Designing a minibinder against the IIA component of an N-acetylgalactosamine PTS system

The target is the N-acetylgalactosamine-specific IIA component of a Bacillota PTS system: MTGIIISGHGHFAAGINSVIELVVGKQDKIGVVNFLESDSTDLLYKKLTSQVKELDCDSYLIFTDLPGGSPFKESVKLSLEIENCEVITGTNVPMILEIIFKLEDLSLTDLKNQALKIGKKQILAFEVKENTNKAENKIKDGI

The starting binder has 65 residues: SDAHLTDREKQQRNIREFLEAMAQAKNPESDDPEVPGSAGAVFKAFVEKTLRDIEEEKEEKARQQ

Modelled complex:
Amino acid sequence: MTGIIISGHGHFAAGINSVIELVVGKQDKIGVVNFLESDSTDLLYKKLTSQVKELDCDSYLIFTDLPGGSPFKESVKLSLEIENCEVITGTNVPMILEIIFKLEDLSLTDLKNQALKIGKKQILAFEVKENTNKAENKIKDGI
Amino acid sequence: SDAHLTDREKQQRNIREFLEAMAQAKNPESDDPEVPGSAGAVFKAFVEKTLRDIEEEKEEKARQQ
């Protein structure tokens, strides 16, 4: 069983979890660790270790907001001190939704790779077809 | 050396440096860390720096004991 921990600046972690809960309901295997303006990095690390203990899983996948931020660095530090712990940064909601119902069925490595794959694939922008093609077709028909 | 920076100042610089390195990546569409100038190569270099920083902090704490 893999546990999920979300950690980021301000209310990033709570915000991501609120979307997960709205879309798929409350998830007992998600730990939320905010890094608030008042928090020290020592307190942040303690919050992370407390979530590992509270979730009591065989493995952990930690999702952080920004490379170089304290949530990322402290999560990497934790991943070096416990077995079966991996870290993803640049987190978006699709990463977690992809794997949330697979936590018992897949290995930690497979969960990580699937989260990364879908997270990248679902970064999309709305696009309007270029008017150049429509204008060219109109000119051909009008001539 | 970073001796004069708080933890928050260090992370702000690290975030900024990563974002700048990624913006300057010459092959940003590739995630392959073996491709020069790729997003993967930029992130690999950043992880290596992060691991060195963690090890230096561990060594500093050991010297203070």

The site centres on the target's loop from L66 to G69 and the adjoining helix, which carries S70, F72, K73, V76 and K77. The binder's first helix lies along that loop and reaches a polar patch from target L36 to T41, while its second helix covers the target helix. All structures and binding outcomes here are computational predictions, and none has been measured. Each candidate is made from the best design so far, the incumbent, and compared with it.

What does K10->R do in the binder's first helix? It ranks about level, and the starting design remains the incumbent. Both side chains are positively charged, and neither keeps a lasting contact with the target.

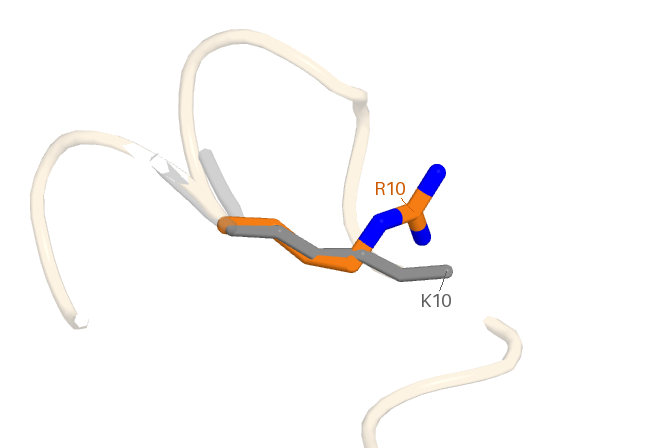
K10->R, with the old side chain gray and the new one orange; target residues, blue in close-ups, are too distant to appear here. These views use one predicted model apiece and draw its polar contacts as dashes; some don't hold up in repeat predictions, and the text doesn't count them.

How does F46->Y/I54->Q fare in the second helix? It is predicted to bind far worse and is dropped. Binder F46 rests against target P67, G68 and F72, and binder I54 sits among target K73, V76, K77 and L80. Both mutations bring polar groups to largely nonpolar contacts, which may be costly, but the candidate cannot be placed reliably on the target, so its contacts are unknown.

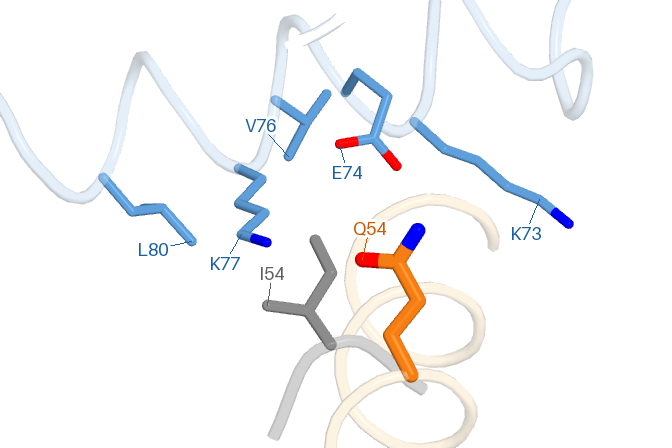
I54->Q beside target K73, E74, V76, K77 and L80.

What if that glutamine comes with a first-helix mutation, as I15->T/I54->Q? This pair also ranks far lower. Binder I15 originally touches target L66, G68 and G69, and again there is no trustworthy model of the new complex. Suspicion falls on the shared loss of isoleucine at 54, though neither candidate isolates it.

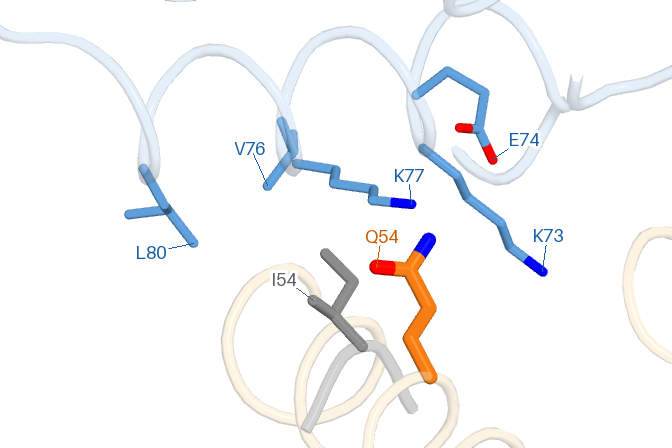
I54->Q and the surrounding target residues, including K73, V76 and K77.

Does Q24->K, further along the first helix, make a difference? The ranking hardly moves, so the incumbent stays. Neither residue engages the target consistently. A salt bridge appears between binder K61 and target D42, without evident benefit.

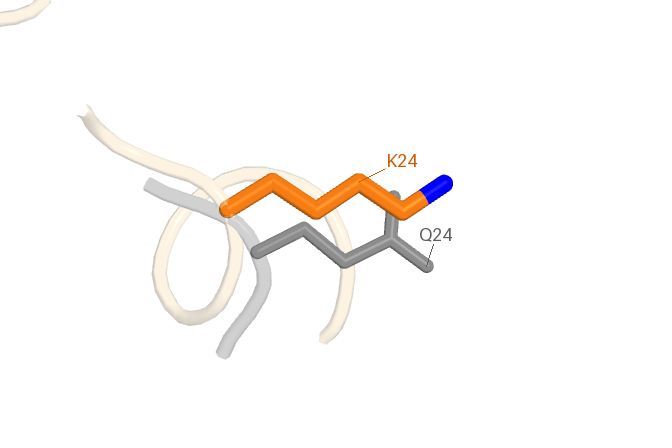
Q24->K, with no target residue near enough to draw.

What about Q11->L/L51->V, with a mutation in each helix? The calculation strongly disfavors it. Binder Q11 hydrogen-bonds to target H9 and S70, which a leucine side chain cannot do, and valine shortens the binder side chain that reaches target L80. Either could matter, and no dependable arrangement emerges to tell them apart.

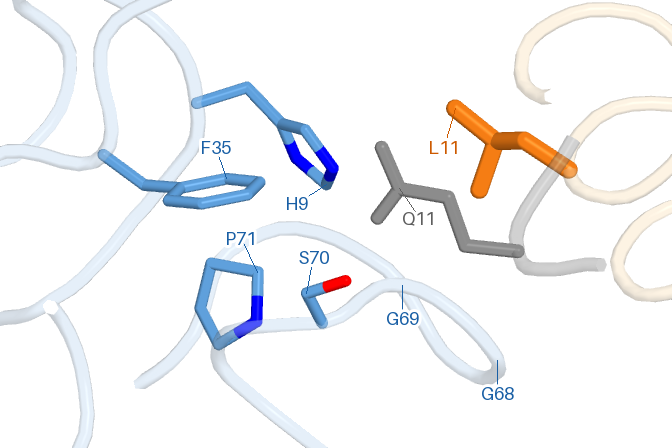
Q11->L near target H9, G69 and S70.

Where does F46->M/T50->V, in the second helix, land? It is predicted to bind better and becomes the incumbent. Methionine keeps the phenylalanine's contacts with target P67, G68 and F72. Valine replaces threonine's hydroxyl with a methyl, staying against target F72 and adding K73. A flexible chain beside a small hydrophobic one plausibly fits this surface better, although the pair shares the credit.

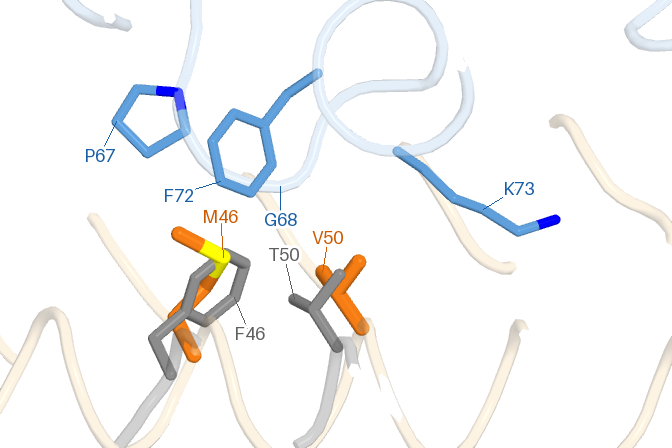
F46->M/T50->V against target P67, G68, F72 and K73.

How does the same helix take bulk and charge, in V50->W/I54->E? The candidate ranks far below the incumbent. Tryptophan lies on target P67, G68 and F72, apparently displacing binder M46 from the loop. Glutamate forms a salt bridge with target K77, but gives up isoleucine's contacts with K73 and V76 and approaches the target's negative E74. Crowding and repulsion may both contribute.

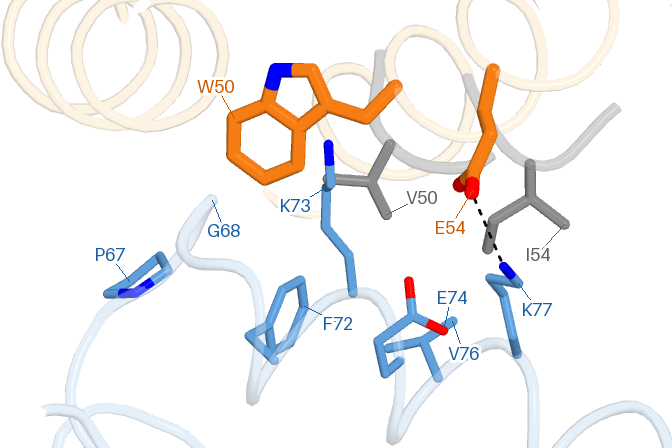
V50->W/I54->E with target P67, G68, F72, E74 and K77.

What do aromatic rings in both helices do, in I15->Y/I54->F? They are expected to hurt considerably. Tyrosine keeps target L66 and trades G69 for P67. Phenylalanine retains only target K77, losing K73 and V76, and binder V50 comes off target F72. Position 54 may need a particular shape as well as hydrophobicity.

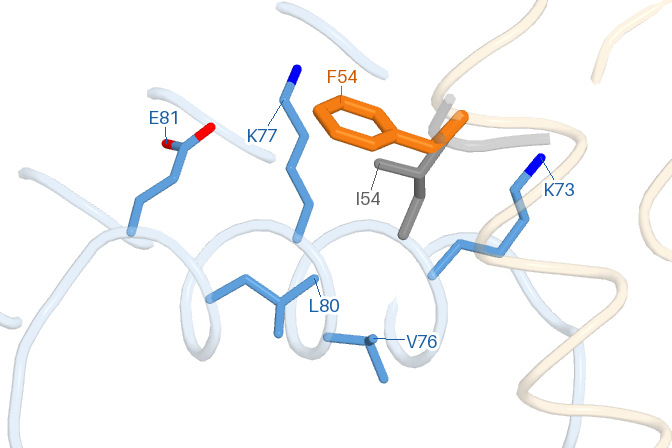
I54->F beside target K73, V76, K77, L80 and E81.

And Q11->T/L19->Q, both in the first helix? This candidate ranks higher, and both mutations are carried forward. Threonine gives up glutamine's contact with target H9, but still hydrogen-bonds to S70 and nestles against G69, S70 and now K73. Binder position 19 has no persistent contact before or after, so the compact polar residue at 11 is the likelier cause, though it is not tested alone.

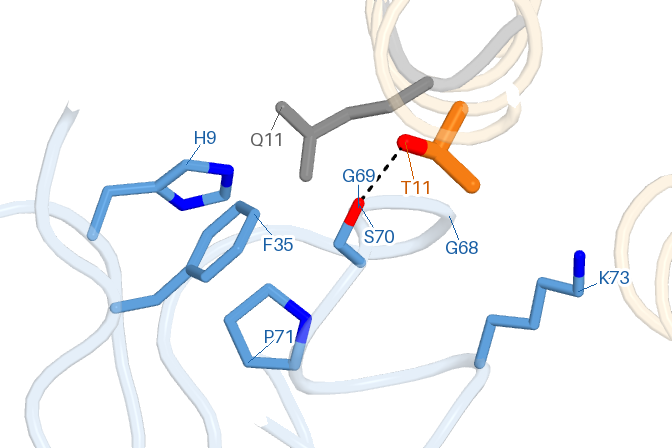
Q11->T among target H9, G69, S70 and K73.

What follows from V47->I/I54->Y in the second helix? Predicted binding is much worse. Isoleucine settles onto target F72, which valine only grazes. Tyrosine reaches target L80 and hydrogen-bonds to E81, but leaves K73 and V76. Farther away, binder D7 and R8 lose hydrogen bonds to target T41 and L36, so the new contacts seem to come at the expense of established ones.

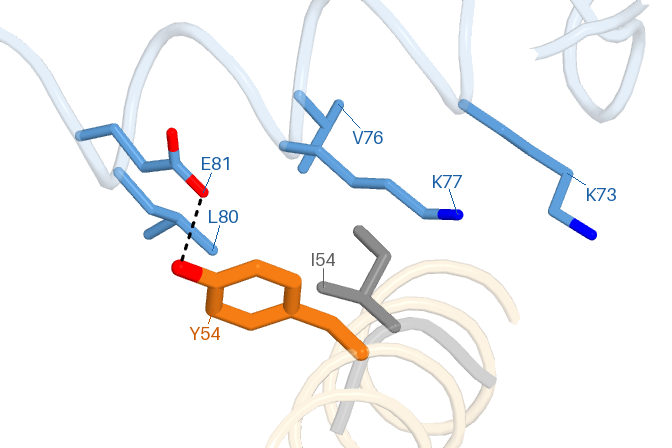
I54->Y with target K73, V76, K77, L80 and E81.

How does the first helix respond to N14->F/F18->H? The pair is heavily disfavored by the calculation. Phenylalanine at 14 adds target P67 to asparagine's contact with G68, while histidine at 18 loses the old ring's hold on P67. The binder shifts, and its D7 leaves target T41 for H9 and F35. Moving the hydrophobic ring along the helix may change how the binder seats.

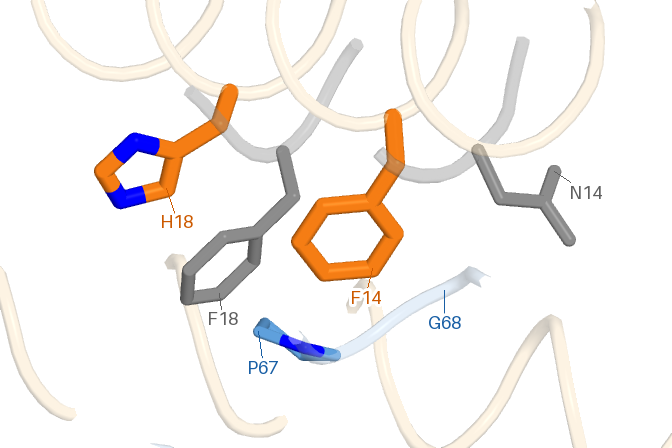
N14->F/F18->H next to target P67 and G68.

What happens when M46->F alone restores the starting residue in the second helix? It ranks far lower, which supports methionine's own contribution in this incumbent. Both residues touch target P67, G68 and F72, so local contacts do not explain the gap. However, binder D7 loses target T41 and binder R8 loses target F35, suggesting that the rigid ring disturbs the fit at a distance.

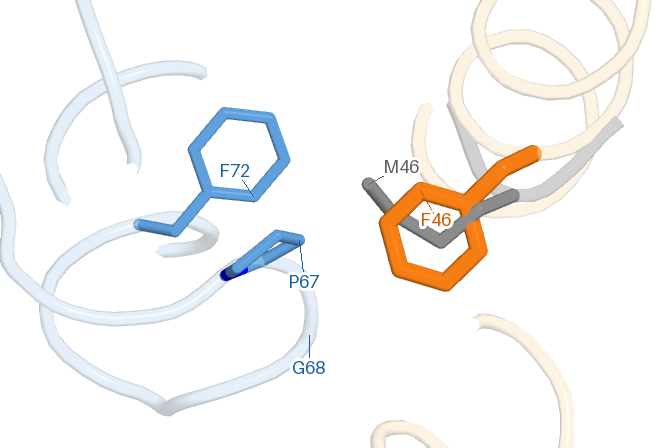
M46->F against target P67, G68 and F72.

Does modest enlargement in each helix, F18->Y/V50->L, change the picture? It is expected to hurt a great deal. Tyrosine keeps target P67, and leucine adds target V76 to valine's contacts. Yet binder R8 loses target F35 and its hydrogen bonds to the backbone of L36 and E37. The extra packing apparently fails to compensate, and either mutation could be responsible.

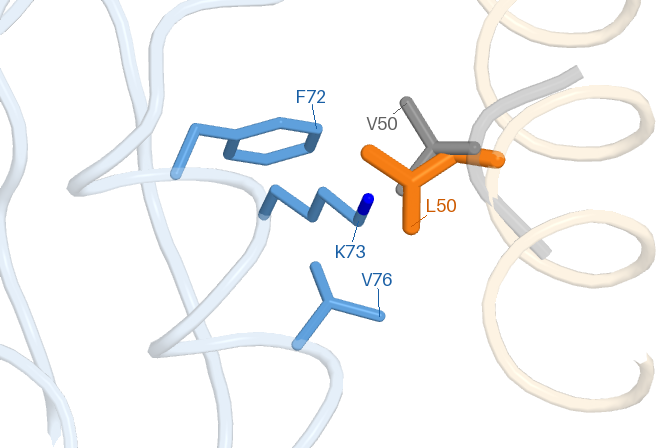
V50->L beside target F72, K73 and V76.

What does K10->R do in the first helix of the present incumbent? Predicted binding is essentially unchanged, and lysine stays. As before, neither side chain has a regular partner on the target.

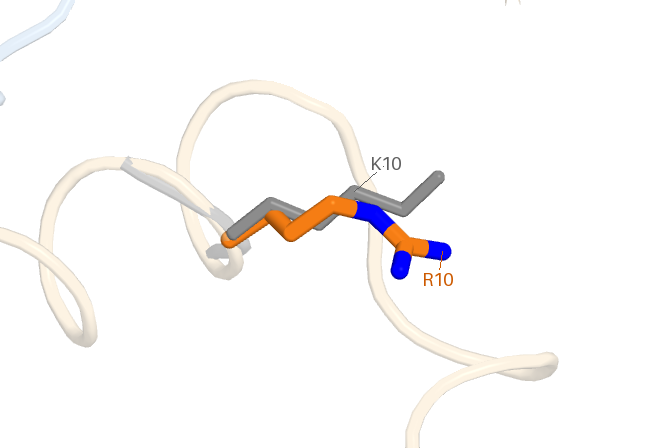
K10->R, with no target residue within drawing range.

How does M46->Y compare in the second helix? It is predicted to bind worse. Tyrosine keeps methionine's contacts and adds a hydrogen bond to the backbone of target P67. As with phenylalanine, though, binder D7 and R8 part from target T41 and F35. The new bond may offset some of the ring's cost, but methionine is retained.

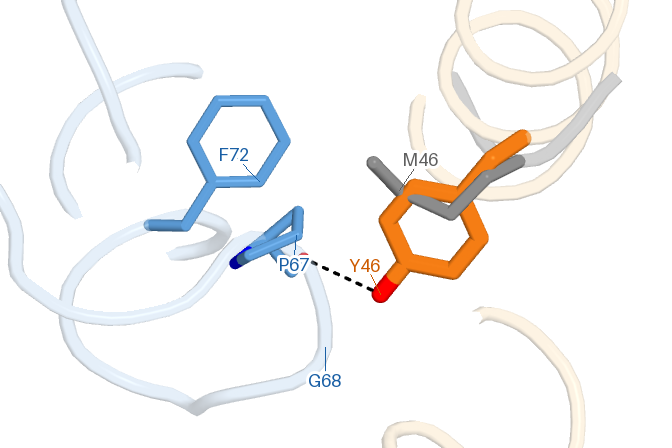
M46->Y against target P67, G68 and F72.

What does I15->T do by itself in the first helix? The calculation favors it, and it becomes the incumbent. Threonine preserves contact with target L66 and hydrogen-bonds to the backbone of P67 and G69, although binder N14 leaves target G68. Its hydroxyl probably suits the loop's exposed backbone. The earlier setback with I15->T/I54->Q now points more firmly to glutamine, though the surrounding sequence differs.

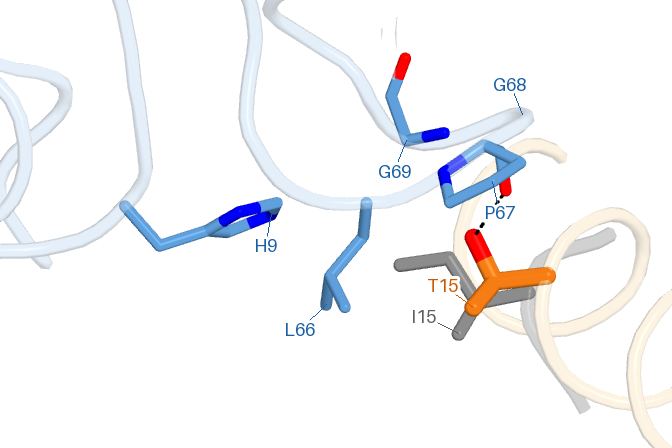
I15->T with target H9, L66, P67, G68 and G69.

The best design carries Q11->T/I15->T/L19->Q/F46->M/T50->V and ranks far above the start, with a confidently modelled interface: SDAHLTDREKTQRNTREFQEAMAQAKNPESDDPEVPGSAGAVFKAMVEKVLRDIEEEKEEKARQQ

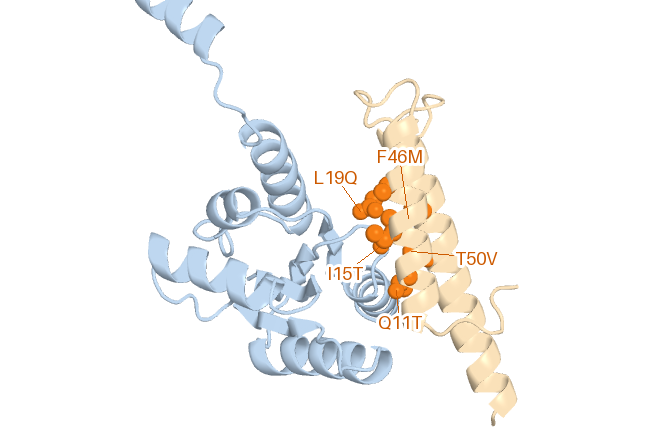
The final complex, with the target pale blue, the binder pale orange and the mutated side chains as orange spheres.

So what does this target want? Along its L66 to S70 stretch, the predictions favor small hydrogen-bonding side chains: threonine at binder position 15 and probably at 11. Around target P67 and F72, they favor flexible methionine at 46 over either aromatic residue tried. They also favor keeping binder F18, compact V50 and branched I54, though that evidence comes from paired mutations. Every candidate replacing I54, whether with a polar, charged or aromatic residue, ranks far lower.

Binder D7 and R8 supply hydrogen bonds to the polar patch, binder F43 covers target F72 and T89, and binder D31, E57 and K61 form salt bridges, although none of these is tested by mutation. The swaps at 10 and 24 offer no predicted gain. Above all, the predictions favor avoiding extra bulk in the middle of the interface, where larger side chains repeatedly coincide with lost contacts at binder D7 or R8.